# Pairing a nanobody with the charged and nonpolar surface of EEL33_02440

This site on the Bacteroidales UPF0102 protein EEL33_02440 posed a problem of mixed chemistry. Across a helix, strands and loops, aliphatic side chains lay among acids and bases, so a binder had to cover nonpolar surface while leaving nearby charges paired or exposed to water. All structures and binding effects described here were computed, and would need experiments to confirm them.

Target sequence: MIKYFAMSRDTKERDRAFGIFAEDKAVEYYISQGYAIRERNWRFHHIEIDIIAQTGNVVVFVEVKGRSGRDMAAVDAVTVSKMKNMTRGADAYLKRLNGDYEYRYDIFALTGDFDDYEVEVFEDAFVSPLLR

Starting nanobody: QVQLQESGGGLEQPGGSLRLSCATSGVTFDINSMGWYRQAPGKQRELVATFFRDGKKYYADFVEGRFTISRDNAKNTVYLQMNGLRPEDTAVYYCHAQVFDESLGQYVDYWGQGTQVTVSS

Predicted structure:
Amino acid sequence: MIKYFAMSRDTKERDRAFGIFAEDKAVEYYISQGYAIRERNWRFHHIEIDIIAQTGNVVVFVEVKGRSGRDMAAVDAVTVSKMKNMTRGADAYLKRLNGDYEYRYDIFALTGDFDDYEVEVFEDAFVSPLLR
Amino acid sequence: QVQLQESGGGLEQPGGSLRLSCATSGVTFDINSMGWYRQAPGKQRELVATFFRDGKKYYADFVEGRFTISRDNAKNTVYLQMNGLRPEDTAVYYCHAQVFDESLGQYVDYWGQGTQVTVSS
């Protein structure tokens, strides 16, 4: 907590610090719900997945959206391009695992300020646009 | 085969300090995370703090900077330094570890036996 406030002295540093804060809160959320955190900021080619979590045989691919300031609009819809990239990354990740896994996509949205924020979690927020 | 052994609980006064220790044995896999949960009478078990293998730490909001999790790599031991104790911190504190089991393709949770922390009112 104190670390984040000390890091946010100008707008660019504040925005970066708030993004880190939102990711940390997302990790705390999934741990509190009994998930293991498999990966954070996982990269495969040009694809980035913020959090990969697991409970039982279910692997969850999480997009973290952090919005700071007074203009706290509703969480923007995840674009088709972002969904396709997440789906490609998830497919690559799952193919490297031994066994059959169920999977889903979640959005973890955090809006507000470091000391006064709201969280919305959208479980199973979209289905893969790349059907097989 | 994985065993977690807690120590360091006890009775304290408000504002006092305790240091919990959790030693691991029987580990043949990489430990993904280790940490502490607590369970007060009539409540569900709740996360207190966790330490990931990449060095990142997470604390529940109620900790409010009073507790610090740390690890001694040489001893395979995780500590919880508890300062500014309050009566509402009274609970059984459990060491917890998550280890990936390759044969199951799943993370397996391991729990210690628990150590009682009591803060007098």
């Amino acid at each position: 907590m104190i670390k984040y406030f000390a890091m946010s002295r100008d707008t660019k540093e504040r925005d970066r610090a708030f993004g880190i804060f939102a990711e940390d809160k997302a990790v705390e959320y999934y741990i509190s719900q009994g998930y293991a955190i498999r990966e954070r900021n996982w990269r495969f080619h040009h694809i980035e997945i913020d959090i990969i979590a697991q409970t039982g045989n279910v692997v969850v691919f999480v997009e973290v959206k952090g919005r700071s300031g007074r203009d706290m609009a509703a969480v923007d819809a995840v674009t088709v391009s972002k969904m396709k990239n997440m789906t490609r990354g998830a497919d690559a990740y799952l193919k490297r695992l031994n066994g059959d896994y169920e999977y889903r996509y979640d959005i973890f949205a955090l809006t507000g300020d470091f000391d006064d924020y709201e969280v919305e979690v959208f479980e199973d927020a979209f289905v893969s646009p790349l059907l097989r | 085969q994985v065993q977690l052994q807690e120590s360091g609980g006890g009775l304290e006064q408000p504002g006092g300090s305790l240091r919990l220790s959790c030693a691991t044995s029987g580990v043949t896999f990489d430990i993904n995370s280790m940490g502490w949960y607590r369970q007060a009478p009539g409540k569900q078990r709740e996360l207190v703090a966790t330490f990931f293998r990449d060095g990142k730490k997470y604390y529940a909001d109620f900790v409010e900077g009073r507790f610090t999790i740390s690890r001694d790599n040489a001893k395979n031991t995780v500590y919880l330094q508890m300062n500014g104790l309050r009566p509402e911190d009274t609970a059984v504190y459990y060491c917890h570890a998550q280890v990936f089991d390759e044969s199951l393709g799943q993370y397996v949770d391991y729990w210690g036996q628990g150590t009682q922390v009591t803060v007098s009112s």

Numbering is sequential along each chain, with no antibody scheme applied.

In the starting model, the nanobody's CDR2 loop covered target V27, I31 and I37 and formed salt bridges with target D24 and R40. CDR3 lay against target A36, R38, Q54 and G56. Each mutant was made from and compared with the incumbent, the best design up to that point.

## 1. T50D, Q98M and Y107L

With T50D, Q98M and Y107L, predicted binding was sharply reduced. Binder T50 had grazed target I31, while Q98 and Y107 had rested on target A36, with Y107 also reaching target R38 and Q54. The mutant could not be placed reliably, so its contacts were unknown. An acid beside isoleucine or the missing aromatic ring may have been responsible.

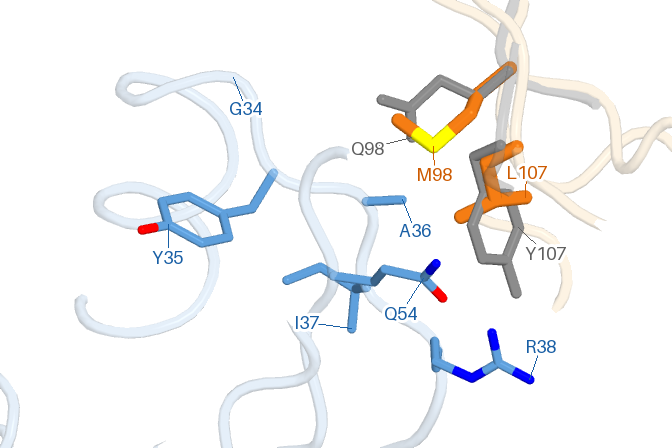
Y107L and Q98M are overlaid on the incumbent's pose, with old side chains gray, new ones orange and target residues, including A36, R38 and Q54, blue. Throughout, dashed lines are the polar contacts of just the one model drawn; the text follows the consensus of the predictions, so the two can differ.

## 2. T50W, F100E and Q106L

The predicted effect of T50W, F100E and Q106L was strongly negative. In CDR3, F100 had brushed target R38 and Y101, and Q106 had lain against target G56. No dependable pose emerged. Tryptophan may have crowded the space near target I31, though the changes could not be separated.

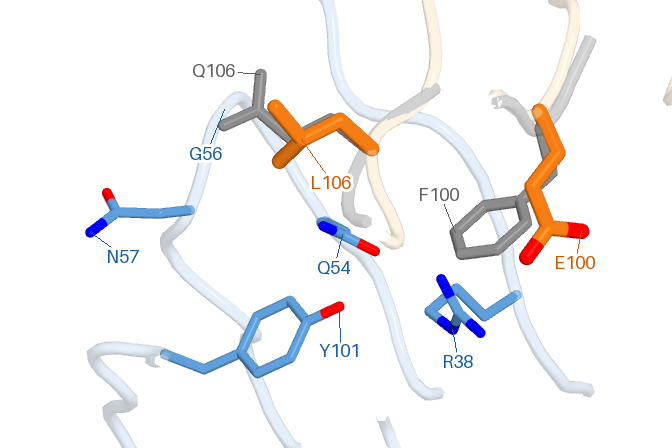
Q106L and F100E appear with target R38, G56 and Y101.

## 3. Y58F, Y59L and Q98Y

The modelled interface deteriorated severely with Y58F, Y59L and Q98Y. In CDR2, Y58 had covered target D24 and V27 and hydrogen-bonded to target R40, while Y59 had skimmed target E28. Phenylalanine lacks the hydroxyl for that bond, and tyrosine at 98 may have been too bulky beside target A36. Without a trustworthy pose, both explanations stayed tentative.

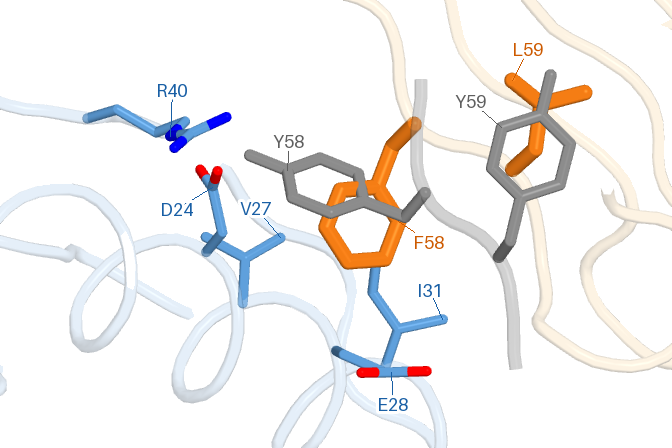
Y58F and Y59L are shown with target D24, V27, E28 and R40.

## 4. N32I, Q98L and F100K

N32I, Q98L and F100K greatly reduced predicted binding. N32 in CDR1 had hydrogen-bonded to the backbone of target I37, which an isoleucine side chain cannot do. Leucine removed an amide beside target A36, and lysine might have been repelled by target R38. The new arrangement was too uncertain to distinguish these possibilities.

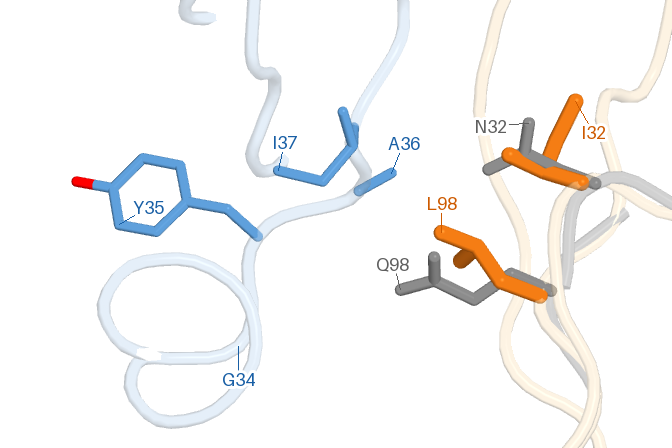
Q98L and N32I are set on the incumbent's pose near target A36 and I37.

## 5. D54Y, Y59Q and Y107E

Together, D54Y, Y59Q and Y107E had a large negative predicted effect. Binder D54 had formed a salt bridge with target R40, and Y107 had offered a broad ring to target A36, R38 and Q54, whereas Y59 had hardly participated. No reliable pose was found. Losing the charge pair or the ring plausibly outweighed any attraction between the new glutamate and target R38.

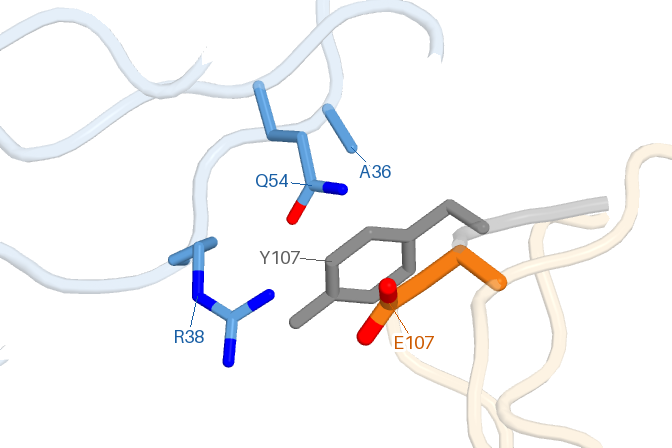
Y107E is overlaid on the incumbent's pose beside target A36, R38 and Q54.

## 6. F52Y, D54E and F100N

Predicted binding was much reduced by F52Y, D54E and F100N. F52 in CDR2 had nestled against target V27, I31 and I37, where an added hydroxyl might have lacked a partner. Glutamate kept the charge that had faced target R40 but lengthened its reach, and asparagine replaced a marginal ring. The mutant's placement was unresolved, as was the cause.

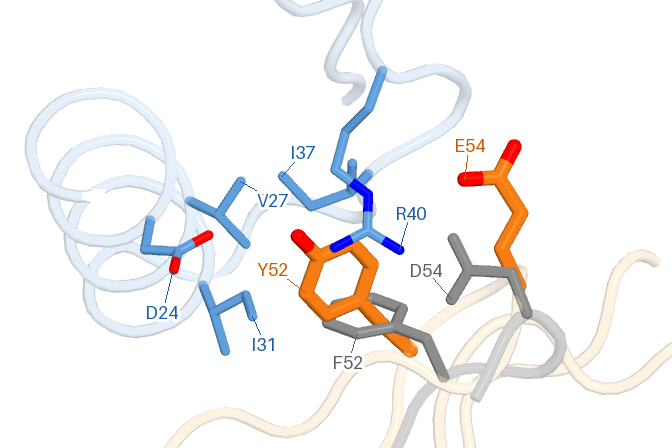
F52Y and D54E are drawn on the incumbent's pose with target V27, I31, I37 and R40.

## 7. K56V

K56V alone made the modelled interface deteriorate sharply. This CDR2 lysine had paired with target D24 and lain along target R40. Valine is uncharged and much shorter, so it probably could fill neither role, and no convincing pose remained.

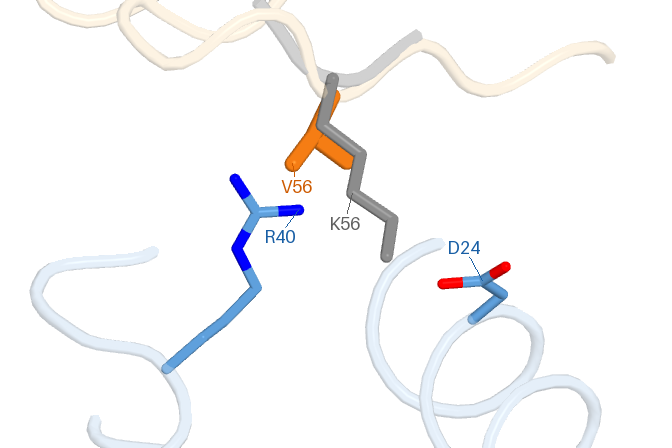
K56V is set on the incumbent's pose with target D24 and R40.

## 8. Y59I, Q106S and Y107S

For Y59I, Q106S and Y107S, the predicted effect was heavily negative. Binder Y59 had been peripheral, but Q106 and Y107 had together covered target G56, A36, R38 and Q54. Small serines may have left that surface bare, although the new contacts could not be established.

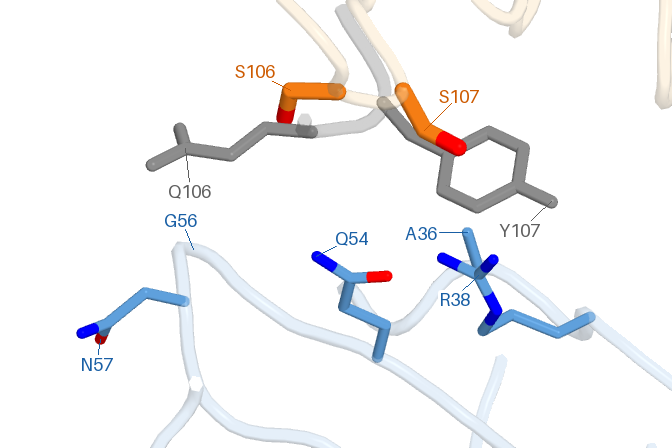
Y107S and Q106S are overlaid on the incumbent's pose near target A36, R38, Q54 and G56.

## 9. Y58K, Q98V and F100L

The mutant carrying Y58K, Q98V and F100L showed greatly reduced predicted binding. Lysine replaced the ring that had rested on the target helix, and possibly brought a like charge toward target R40. The CDR3 changes also trimmed side chains near target A36 and R38. No credible pose was available to apportion the loss.

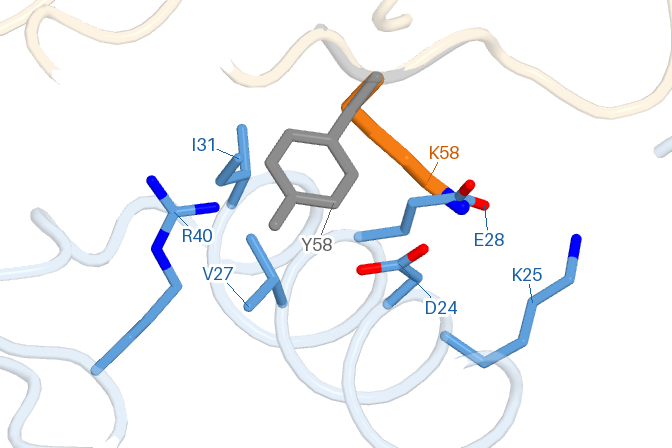
Y58K is drawn on the incumbent's pose with target D24, V27, E28 and R40.

## 10. D54S

The single change D54S had a strongly negative predicted effect. Serine kept a polar group in CDR2 but gave up the charge that had paired with target R40, and the nanobody no longer settled into a clear position. This suggested that the salt bridge helped anchor the starting design, which remained the incumbent.

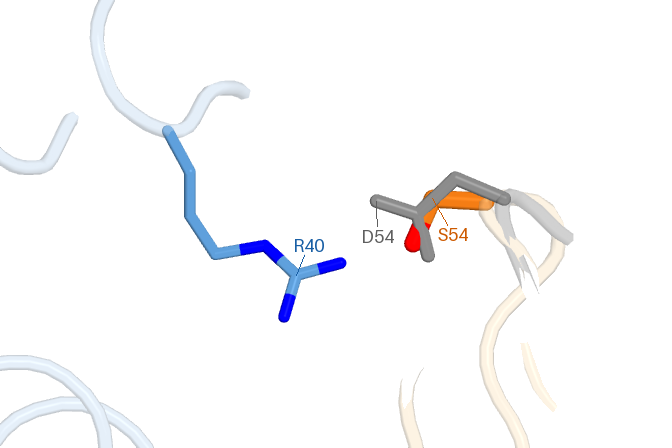
D54S is set on the incumbent's pose beside target R40.

## 11. Y59R, Q106T and Y107F

With Y59R, Q106T and Y107F, predicted binding was improved, and this mutant became the incumbent. Binder F107 still covered target A36, R38 and Q54, suggesting that the hydroxyl was dispensable. T106 stayed against target G56 and added a hydrogen bond to its backbone, while R59 made no lasting contact.

The pose also shifted: binder R53 gained a salt bridge with target E39, and Y58 moved from target D24 and V27 to target E28. No single change could be credited.

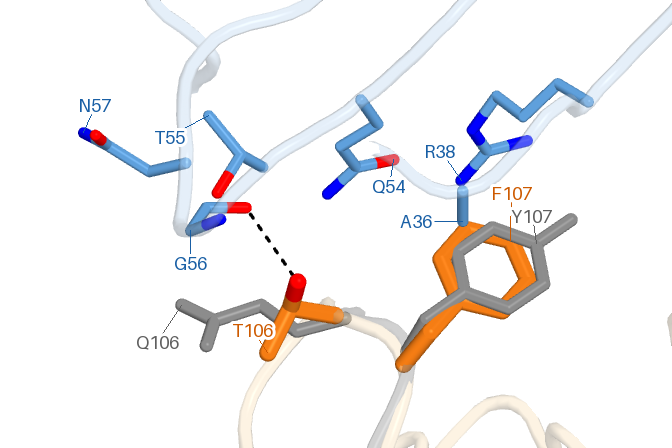
Y107F and Q106T appear with target A36, R38, Q54 and G56.

## 12. F52M, Y58S and F100R

The modelled interface deteriorated greatly under F52M, Y58S and F100R. Binder F52 had contacted target V27 and I37, and Y58 had leaned on and hydrogen-bonded to target E28. The mutant had no reliable pose. Removing both rings may have stripped too much packing from CDR2, and arginine may have been unwelcome near target R38.

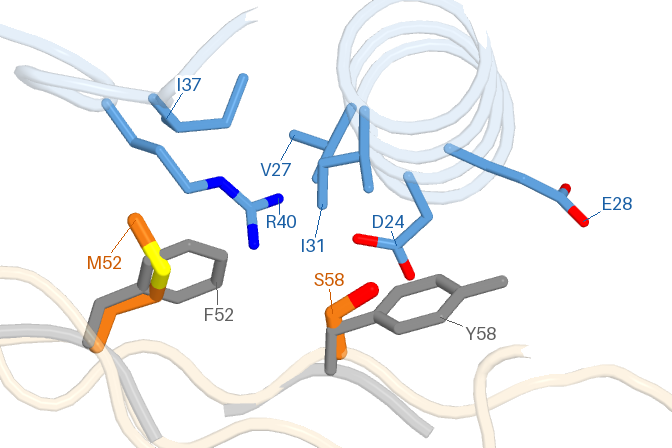
F52M and Y58S are overlaid on the incumbent's pose with target V27, E28 and I37.

## 13. F52L

F52L had a positive predicted effect and was carried forward. Phenylalanine had touched target V27 and I37, whereas leucine kept only I37. The nanobody shifted, however, bringing its T50 onto target I31 and its Y58 back onto target D24 and V27, while R53 lost its bridge to target E39. A smaller nonpolar side chain probably let its neighbours sit more snugly against the helix.

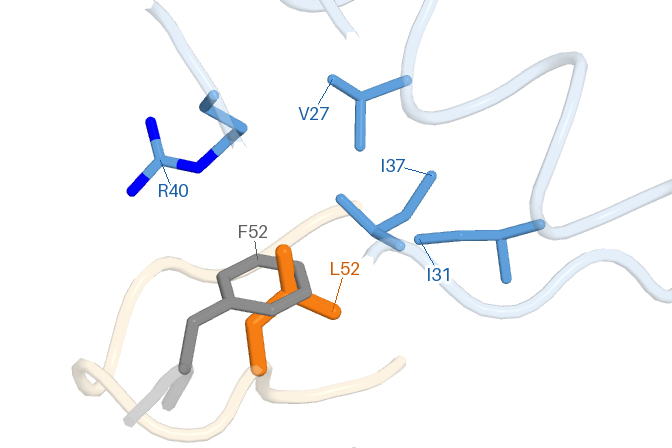
F52L is shown with target V27, I31, I37 and R40.

## 14. D30N, R59W and T106Q

D30N, R59W and T106Q improved the modelled interface, giving a new incumbent. Binder T106 had rested on target G56, and the restored glutamine reached target N57 as well. Position 30 in CDR1 made no consistent contact before or after, and position 59 only grazed target E28 in both designs. The wider loop contact may have helped, but the contacts explained little of the gain.

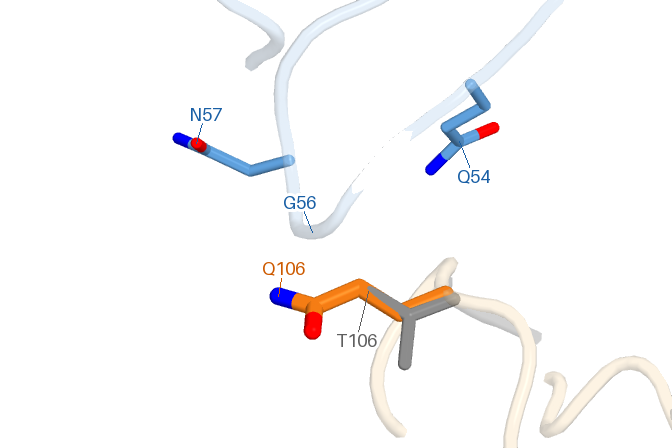
T106Q appears with target Q54, G56 and N57.

## 15. Y58N, Q98R and F100S

Predicted binding was steeply reduced with Y58N, Q98R and F100S, so the incumbent stood. Binder Y58 had spanned target D24, V27, E28 and I31, probably more than asparagine could cover. Arginine added bulk and charge where Q98 had met target A36, and serine replaced a lightly engaged ring. With the pose uncertain, their shares of the loss were unknown.

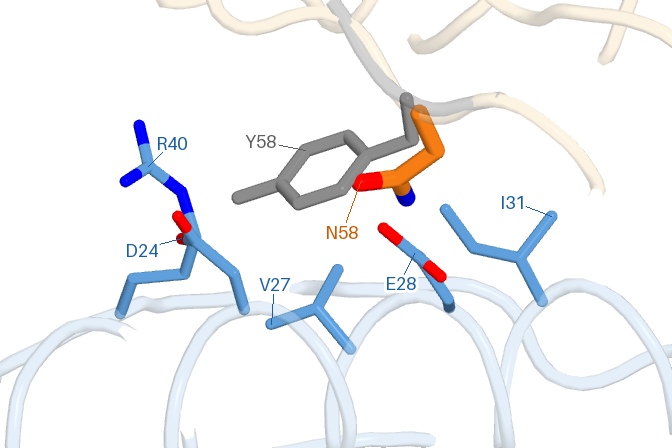
Y58N is drawn on the incumbent's pose with target D24, V27, E28 and I31.

## The best design and what the target wants

Mutant 14 was the best overall, with a confidently modelled interface and predicted binding far above that of the start. Its net changes were D30N, F52L, Y59W and Y107F.

Final sequence: QVQLQESGGGLEQPGGSLRLSCATSGVTFNINSMGWYRQAPGKQRELVATFLRDGKKYWADFVEGRFTISRDNAKNTVYLQMNGLRPEDTAVYYCHAQVFDESLGQFVDYWGQGTQVTVSS

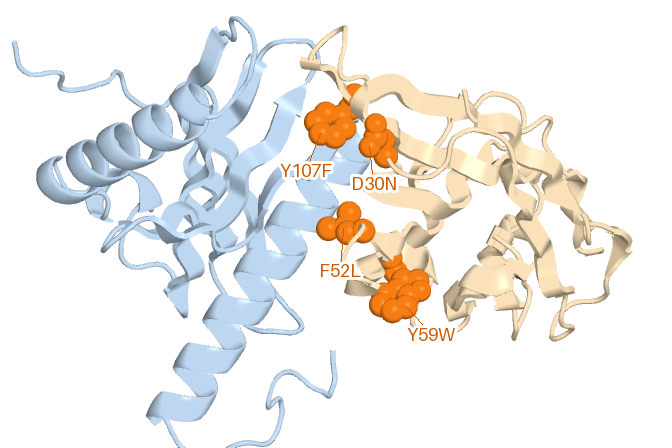
The whole final complex shows the target in pale blue and the binder in pale orange, with side chains that differ from the start as orange spheres.

The predictions favored nonpolar packing flanked by charge pairs. The clearest evidence, from single changes, supported aspartate at binder 54 facing target R40, lysine at 56 facing target D24, and leucine over phenylalanine at 52 against target I37. Combined changes pointed, less firmly, to tyrosine at 58 across the target helix and an aromatic ring at 107 over target A36, R38 and Q54. Both glutamine and threonine at 106 suited target G56, while peripheral position 59 accepted quite different side chains.

The final model also kept hydrogen bonds from binder N32 to the backbone of target I37, and from the backbone of binder G105 to target Q54 and Y101. Framework L47 met target I31, and framework D61 paired with target K25. None of these was tested alone.

The predictions argued against neutralizing binder 54 or 56, or replacing the rings at 58 and 107 with small or charged groups. Every mutant altering binder T50, Q98 or F100 also fared much worse, but always alongside other changes, so those positions called for caution without being shown to be essential.